A surface that mixes charged and greasy side chains poses a chemical problem: a binder must cover the nonpolar parts without stripping water from charges it cannot partner. The target here, the RelE toxin of the RelEB toxin-antitoxin system from Pseudomonadota, presents such a surface to an antibody Fv. All structures and outcomes below come from computation, and none from experiment.

Target sequence: MLTVIETAMFRRYADAVWDDEERMEFVDFIAANPEAGDVIPGAAPLRKVRWAREGMGKRGGVRVIYFATLADGTVSLLIVYPKAKTEDLSPAFLRELRKMFKE

Starting design: VH: QVQLQQWGAGLLKPSETLSLTCAVYGGSVSLQAWSWIRQPPGKGLEWIGEILLGEFINYNPSLKSRVTMSVDTSKNQFSLKVSSVTAADTAVYFCARLPETKPFIVVWGKGTTVTVSS VL: QSVLTQPPSASGTPGQRVSISCSGSSSNSGFNRVWWYQQLPGTAPKLLIFSNNKRPSGVPDRFSGSKSGTSASLAISGLRSEDEADYYCAAADSNTLDKVFGTGTKVTVL

Predicted starting complex, target first:
């Protein structure tokens, strides 16, 4: 299992889409399955993973943008948003997300 | 501490475009989340929308077709435009700051009164 | 769009406890966190309670919040004349991220 790093922006959106139990279930899952999400075309090494919320069905799911550094044993969670909100992330926004975890 | 200063035209005719600006002091407009909220006379608060990192925008769906929010990083400002105004857009408009880690407003501007003539 | 319903008014005498309810749609409440704002007459709102029951620095401990299921509550203990204001709950819809303000409650100190 990898060490999970939550960015400030991830915490902000996770607070809106999950209660504490649901958030922990996702964190445990991604720590054990760091390559579960697909690499985002044009934004490598960022990945996007879909996650169902209990009692909400497929329409109640969320999408998480994250990055895994397997050599360091870490997974960095960048943002989460509800699947029903269908706004695609721009390439410019994805570049800004990548900047948040440099250092 | 982050401080907000807002301005814009206060009197409009129907069909004009409302344009409001909020300047940010003590923080960076490009690294945080910003919002606009309005309050018609004698009525409750209505969320207009929010913008994160200058790019991620979420609008109130009832207003989405007429609203544009934007960020000007060179001036450290963010802005609201509302097109095709009517008397129903008469309100006090507040700009606001949200923390990086939480989805709730912590700093409100003082408000700008906007009146749309009938 | 989701609605947060509050009573339009509440009142008490100095020293009393006043509670304000905030109810989401009963059939599909998608709110995990509720926060509360105080709006004194002629001013911008001010944050009183965040994340259901937490107080920012500088907010007196006579203000408290709670949430159970689809309902949240703000309580003002030891009511003071300066507490006369409009109070709004707020939340983010967990499915749309839309911010929703409650309908508002005017608190009067008798």
């Amino acid at each position: 299992m990898l060490t999970v790093i939550e960015t400030a922006m991830f915490r902000r959106y996770a607070d809106a889409v999950w209660d504490d139990e649901e958030r922990m279930e996702f964190v445990d899952f991604i720590a054990a399955n760091p390559e579960a999400g697909d690499v985002i075309p044009g934004a490598a090494p960022l990945r996007k993973v879909r996650w169902a919320r209990e009692g909400m069905g497929k329409r109640g799911g969320v999408r998480v943008i994250y990055f895994a550094t397997l050599a360091d044993g870490t997974v960095s969670l960048l943002i989460v948003y509800p699947k029903a909100k269908t706004e695609d992330l721009s390439p410019a926004f994805l570049r800004e997300l990548r900047k948040m975890f440099k250092e | 501490q982050v401080q907000l200063q807002q301005w814009g035209a206060g009197l409009l005719k129907p069909s004009e475009t409302l344009s409001l600006t909020c300047a940010v002091y003590g923080g960076s407009v490009s690294l945080q989340a910003w919002s606009w909220i309005r309050q018609p006379p004698g009525k409750g608060l209505e969320w207009i929308g929010e913008i994160l990192l200058g790019e991620f925008i979420n609008y109130n769906p009832s207003l989405k077709s007429r609203v544009t929010m934007s960020v000007d990083t060179s001036k450290n400002q963010f802005s609201l435009k509302v097109s095709s105004v009517t008397a129903a857009d008469t309100a006090v408009y507040f700009c606001a700051r949200l923390p990086e880690t939480k989805p709730f407003i912590v700093v409100w501007g003082k408000g700008t009164t906007v009146t749309v003539s009938s | 769009q989701s609605v947060l319903t509050q009573p339009p008014s509440a009142s008490g005498t100095p020293g009393q406890r006043v509670s304000i309810s905030c109810s989401g749609s009963s059939s599909n409440s998608g709110f995990n966190r509720v926060w509360w704002y105080q709006q004194l007459p002629g001013t911008a709102p001010k944050l009183l309670i965040f994340s259901n029951n937490k107080r920012p620095s500088g907010v007196p401990d006579r203000f408290s919040g709670s949430k159970s299921g689809t309902s949240a509550s703000l309580a003002i203990s030891g009511l003071r004349s300066e507490d006369e204001a409009d109070y709004y709950c707020a939340a983010a819809d967990s499915n749309t991220l839309d911010k929703v303000f409650g309908t508002g409650t005017k608190v009067t100190v008798l």

Binder residues are marked HC (heavy chain) or LC (light chain) and numbered sequentially along each chain; unmarked residues belong to RelE. Each mutant is made from, and compared with, the best design so far, called the incumbent.

## Mutant 1: CDR-L3

Does LC Asn95 to Glu compromise binding relative to the starting design? No, it is predicted to match it, and the start remains the incumbent. A hydrogen bond to Arg53 becomes a salt bridge, while HC Glu50 loses its salt bridge with Arg12. The new charge pair may only repay the cost of shedding water.

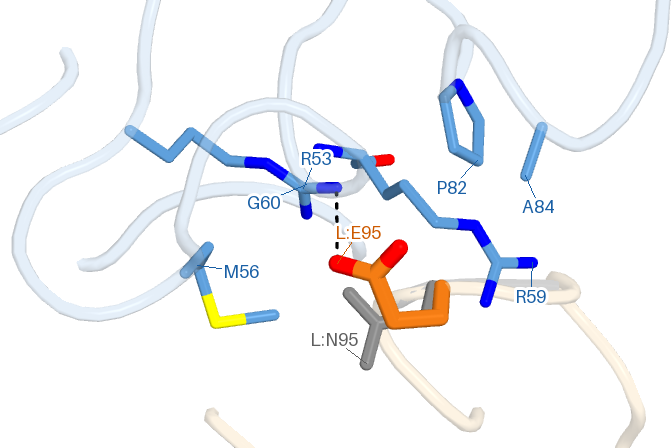
LC Asn95 to Glu near RelE Arg53 and Arg59, with the old side chain gray, the new one orange and target residues blue. These views use one predicted model apiece and draw its polar contacts as dashes; the text counts only contacts that most of the models share.

## Mutant 2: CDR-H2 and CDR-L3

Could HC Phe56 to Ser with LC Ser94 to Trp boost binding? No, the pair is expected to reduce it. Serine gives up the ring's contacts with Tyr13, Leu89 and Phe93, while tryptophan trades Val17 for Met56. Uncovering the hydrophobic patch is a plausible cause, though neither mutation is tested alone.

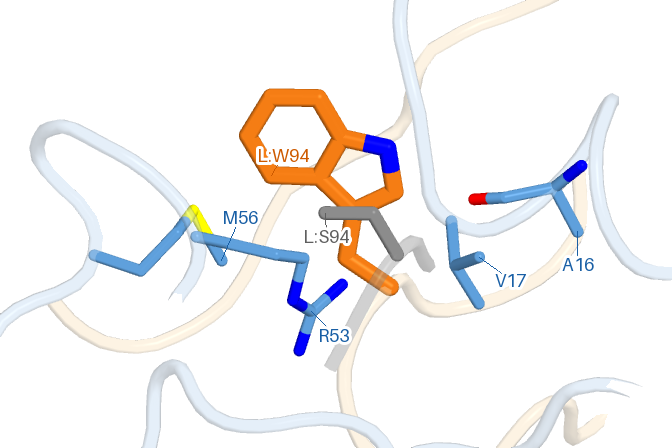
LC Ser94 to Trp beside RelE Val17, Arg53 and Met56.

## Mutant 3: CDR-H3 and CDR-L3

Is HC Pro99 to Gln with LC Leu97 to Arg likely to harm binding? Yes, the predicted harm is large. In the incumbent, HC Pro99 only grazes Arg12, whereas LC Leu97 rests against Tyr13 and Pro82. A charge may suit that nonpolar spot poorly, but the mutant cannot be placed reliably on RelE, so its contacts are unknown.

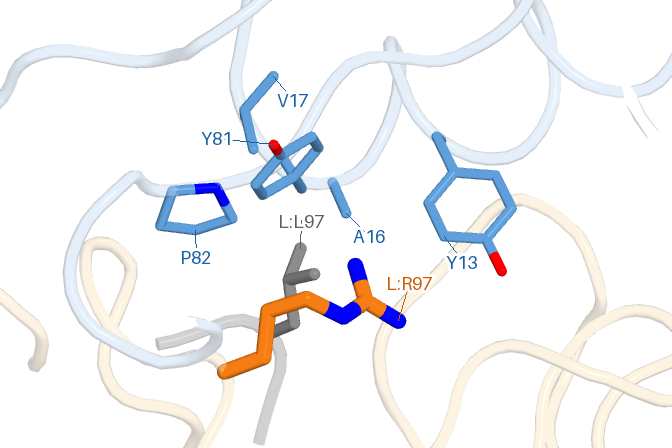
LC Leu97 to Arg with RelE Tyr13, Val17 and Pro82.

## Mutant 4: CDR-H3

Is HC Pro99 to Ala with HC Lys102 to Gly predicted to improve on the incumbent? Yes, and both mutations are carried forward. Alanine makes a backbone hydrogen bond to Arg12, while glycine gives up the lysine's backbone bond to Arg12 and its salt bridge with Asp15. HC Ala33 now meets Arg12, and HC Glu50 switches from Arg12 to Tyr13. A more flexible loop may settle better against this helix, but the credit belongs to the pair.

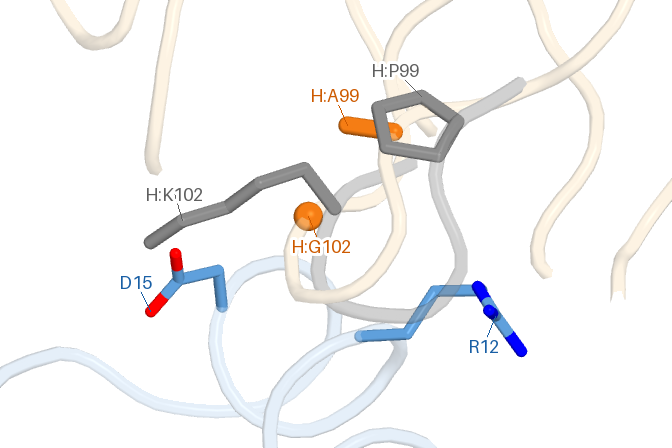
HC Pro99 to Ala and HC Lys102 to Gly beside RelE Arg12 and Asp15.

## Mutant 5: CDR-H1 and CDR-L1

Can HC Gln32 to Leu with LC Asn28 to Arg be regarded as beneficial? No, it is computed to be detrimental. The old residues brush Arg12 and Arg59 respectively, and neither replacement holds a lasting contact. HC Pro103 also leaves Asp15 and Ala16, so the damage may be indirect.

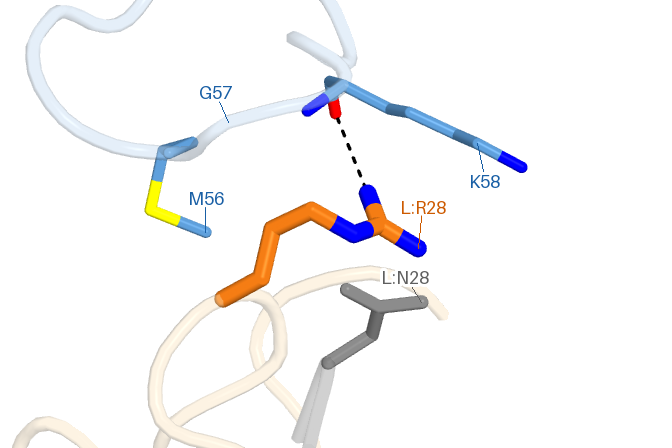
LC Asn28 to Arg with RelE Met56, Gly57 and Lys58.

## Mutant 6: CDR-H3 and CDR-L3

Does HC Thr101 to Ser with LC Asn95 to Ser compromise binding? No, it is predicted to match the incumbent, which stays. HC Ser101 keeps Arg11 but loses Ala8, and LC Ser95 gives up the hydrogen bond to Arg53 and close contact with Arg59. These interactions appear dispensable.

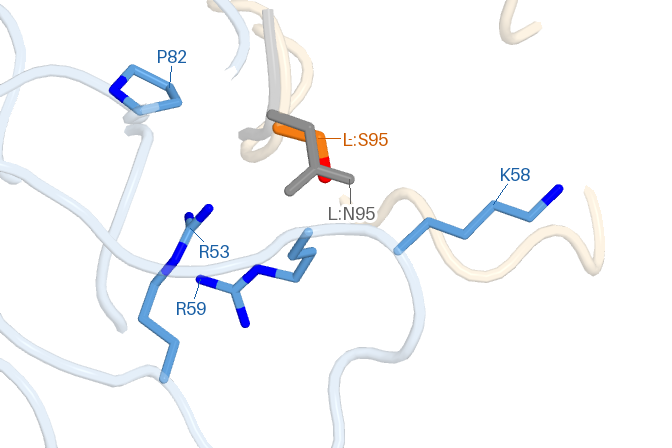
LC Asn95 to Ser near RelE Arg53, Arg59 and Pro82.

## Mutant 7: CDR-H1 and CDR-L1

Could HC Ala33 to Tyr with LC Arg33 to Lys strengthen binding? No, modelled binding weakens. Lysine preserves the salt bridges with Asp15 and Asp20, and tyrosine reaches Met9 as well as Arg12. However, other HC residues lose contacts with Phe93, Ala8 and Asp15, suggesting that the bulky ring displaces its neighbours.

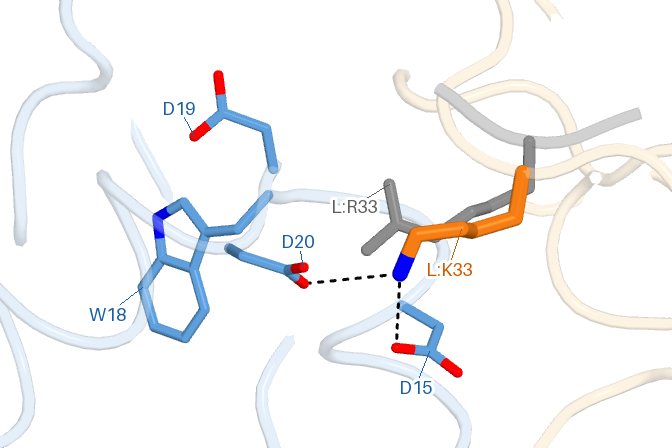
LC Arg33 to Lys beside RelE Asp15 and Asp20.

## Mutant 8: CDR-L1

Is LC Arg33 to Lys alone likely to be harmful? No, it is predicted to be neutral, and arginine stays. Either cation pairs with Asp15 and Asp20. This points to HC Tyr33 as the liability in the previous mutant.

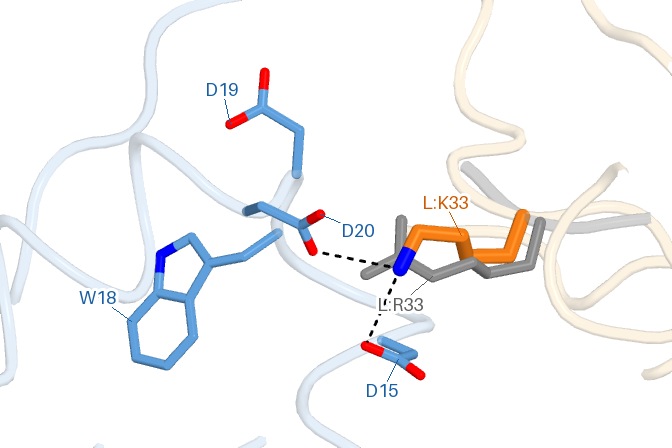
LC Arg33 to Lys with RelE Asp15, Trp18, Asp19 and Asp20.

## Mutant 9: CDR-H2 and CDR-H3

Is HC Leu52 to Ile with HC Thr101 to Val predicted to be an improvement? No, it is a step backward. Isoleucine keeps Met9 and adds Tyr13, and valine retains Ala8 and Arg11. Apart from HC Pro103 slipping off Asp15, the contacts do little to explain the decline.

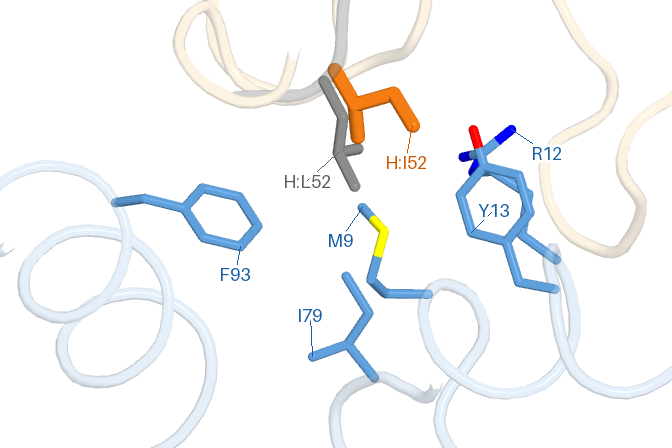
HC Leu52 to Ile near RelE Met9, Arg12 and Tyr13.

## Mutant 10: CDR-L1

Can LC Arg33 to Tyr be considered helpful for engaging RelE? No, it is computed to be inconsequential and is not kept. Tyrosine loses the salt bridges but still lies against Asp15, and it hydrogen bonds to the side chain and backbone of Asp20. A neutral donor apparently serves this acidic patch as well as a cation.

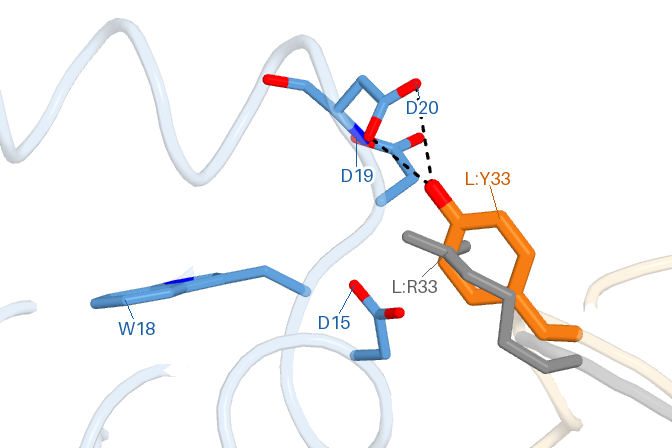
LC Arg33 to Tyr beside RelE Asp15 and Asp20.

## Mutant 11: CDR-H2 and CDR-L3

Does HC Glu55 to Arg with LC Ser94 to Leu compromise binding? Yes, it is predicted to. Arginine leaves Phe93 for a salt bridge with Glu96, and leucine adds contacts with Val17 and Met56. Meanwhile HC Leu53 loses Phe93 and HC Phe56 loses Leu89, so looser hydrophobic packing may outweigh the gains.

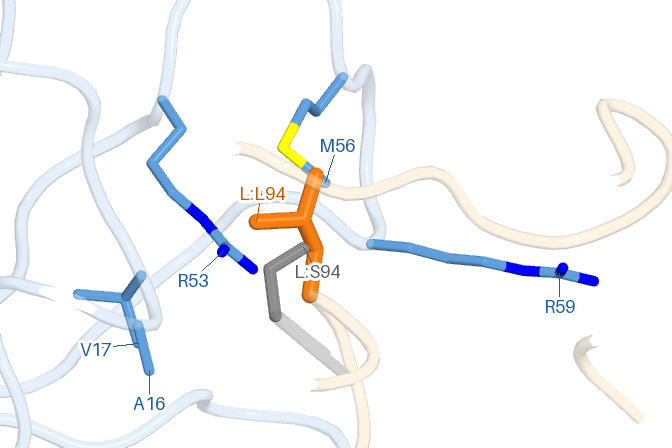
LC Ser94 to Leu near RelE Val17, Arg53 and Met56.

## Mutant 12: CDR-H2

Could HC Leu52 to Asn with HC Phe56 to Tyr boost binding? Yes, it is expected to, and this mutant becomes the incumbent. Asparagine keeps Met9, leans on Tyr13 and hydrogen bonds to Arg12 and Tyr13. Tyrosine keeps Leu89 and Phe93, exchanging Tyr81 for Tyr13 and Ile79. Better polar pairing, a better seated ring or both could be responsible.

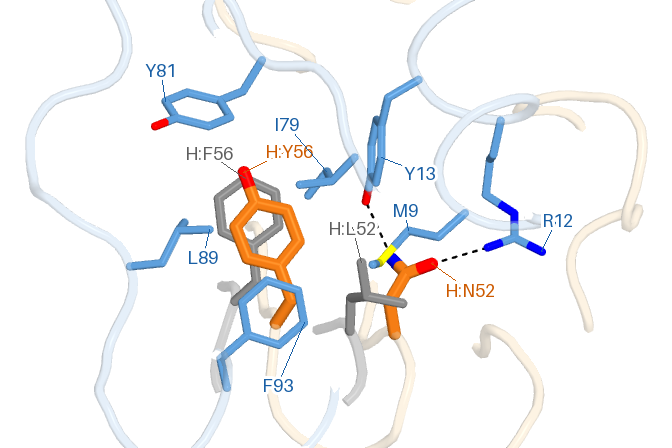
HC Leu52 to Asn and HC Phe56 to Tyr among RelE Arg12, Tyr13, Ile79 and Phe93.

## Mutant 13: CDR-L3

Is LC Thr96 to Val likely to hurt binding? Yes, it is predicted to be harmful. The backbone hydrogen bond to Lys85 disappears, and valine only skims Pro82 and Lys85. Since the two side chains are similar in shape, the hydroxyl may help hold the loop in position.

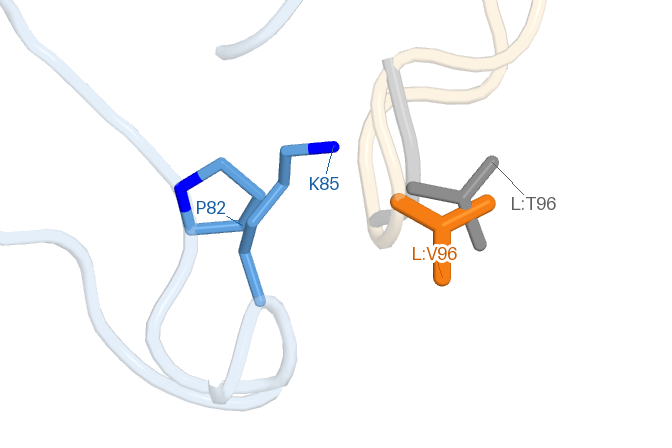
LC Thr96 to Val beside RelE Pro82 and Lys85.

## Mutant 14: CDR-H2

Is HC Asn52 to Glu predicted to improve on the incumbent? Yes, and it is carried forward. Glutamate preserves the contacts with Met9 and Tyr13, including the hydrogen bond to Tyr13, and turns the hydrogen bond to Arg12 into a salt bridge. Matching that charge probably drives the gain, although nearby contacts also rearrange.

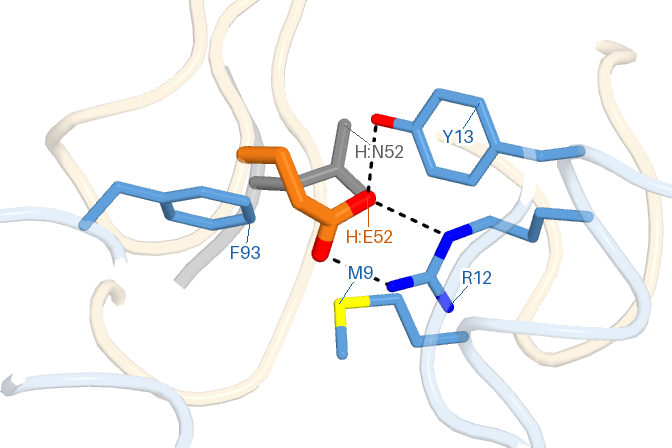
HC Asn52 to Glu with RelE Met9, Arg12 and Tyr13.

## Mutant 15: CDR-H2

Can HC Tyr56 to Phe with HC Asn58 to Gly be regarded as beneficial? No, modelled binding stays level, and the incumbent stands. Phenylalanine loses the hydrogen bond to Thr86 but still covers the hydrophobic patch. Glycine and LC Thr96 lose their bonds to Lys85, perhaps offset by a new one from the backbone of HC Ile57.

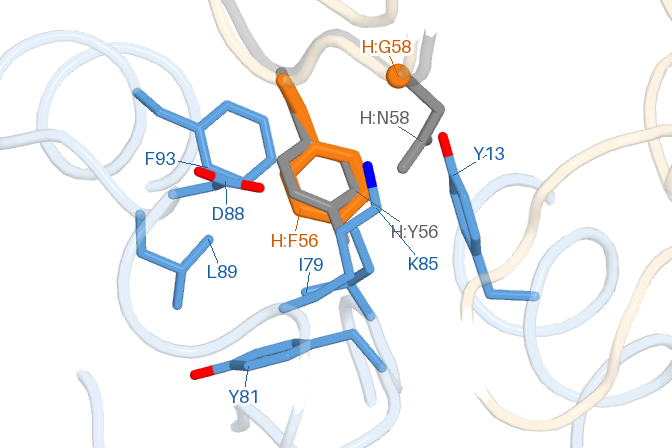
HC Tyr56 to Phe and HC Asn58 to Gly near RelE Tyr13, Lys85, Leu89 and Phe93.

## Mutant 16: CDR-H2

Does HC Glu52 to Ile with HC Tyr56 to Arg compromise binding? Yes, the predicted loss is severe. Isoleucine still touches Met9 and Tyr13 but cannot supply the salt bridge to Arg12 or the hydrogen bond to Tyr13. Arginine scarcely engages the patch that the ring covers in the incumbent. Both changes plausibly contribute.

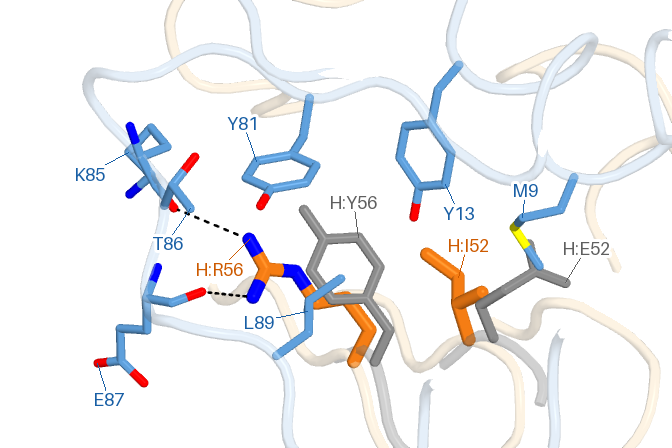
HC Glu52 to Ile and HC Tyr56 to Arg with RelE Met9, Tyr13, Thr86 and Leu89.

## What the predictions favor

The best design is mutant 14, predicted to bind far better than the start, with a confidently modelled interface. It carries HC Leu52 to Glu, HC Phe56 to Tyr, HC Pro99 to Ala and HC Lys102 to Gly.

Final design: VH: QVQLQQWGAGLLKPSETLSLTCAVYGGSVSLQAWSWIRQPPGKGLEWIGEIELGEYINYNPSLKSRVTMSVDTSKNQFSLKVSSVTAADTAVYFCARLAETGPFIVVWGKGTTVTVSS VL: QSVLTQPPSASGTPGQRVSISCSGSSSNSGFNRVWWYQQLPGTAPKLLIFSNNKRPSGVPDRFSGSKSGTSASLAISGLRSEDEADYYCAAADSNTLDKVFGTGTKVTVL

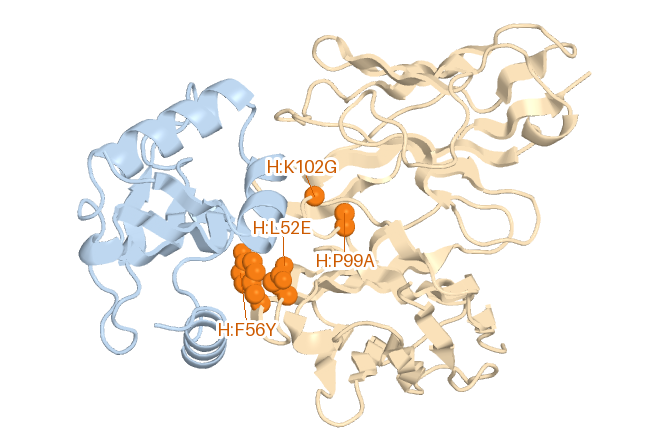
The whole final complex, with RelE pale blue, the binder pale orange and side chains that differ from the start as orange spheres.

The predictions favor an interface centred on Arg12, Tyr13 and the adjoining hydrophobic patch of Ile79, Leu89 and Phe93. Glutamate is preferred at HC position 52, where it partners both Arg12 and Tyr13. HC position 56 appears to need an aromatic ring, either tyrosine or phenylalanine, with HC Leu53 and LC Leu97 providing further nonpolar cover. Small residues are favored around Arg12, namely HC Ala33 and the pair HC Ala99 and HC Gly102, and threonine is preferred to valine at LC position 96, near Lys85.

There is more freedom at LC position 33, which accepts arginine, lysine or tyrosine, and at LC position 95, which tolerates several polar residues. The predictions argue against bulk at HC position 33. Less certainly, because the evidence comes from paired mutations, they also disfavor isoleucine at HC position 52, serine or arginine at HC position 56, arginine at LC position 97 and large hydrophobic residues at LC position 94.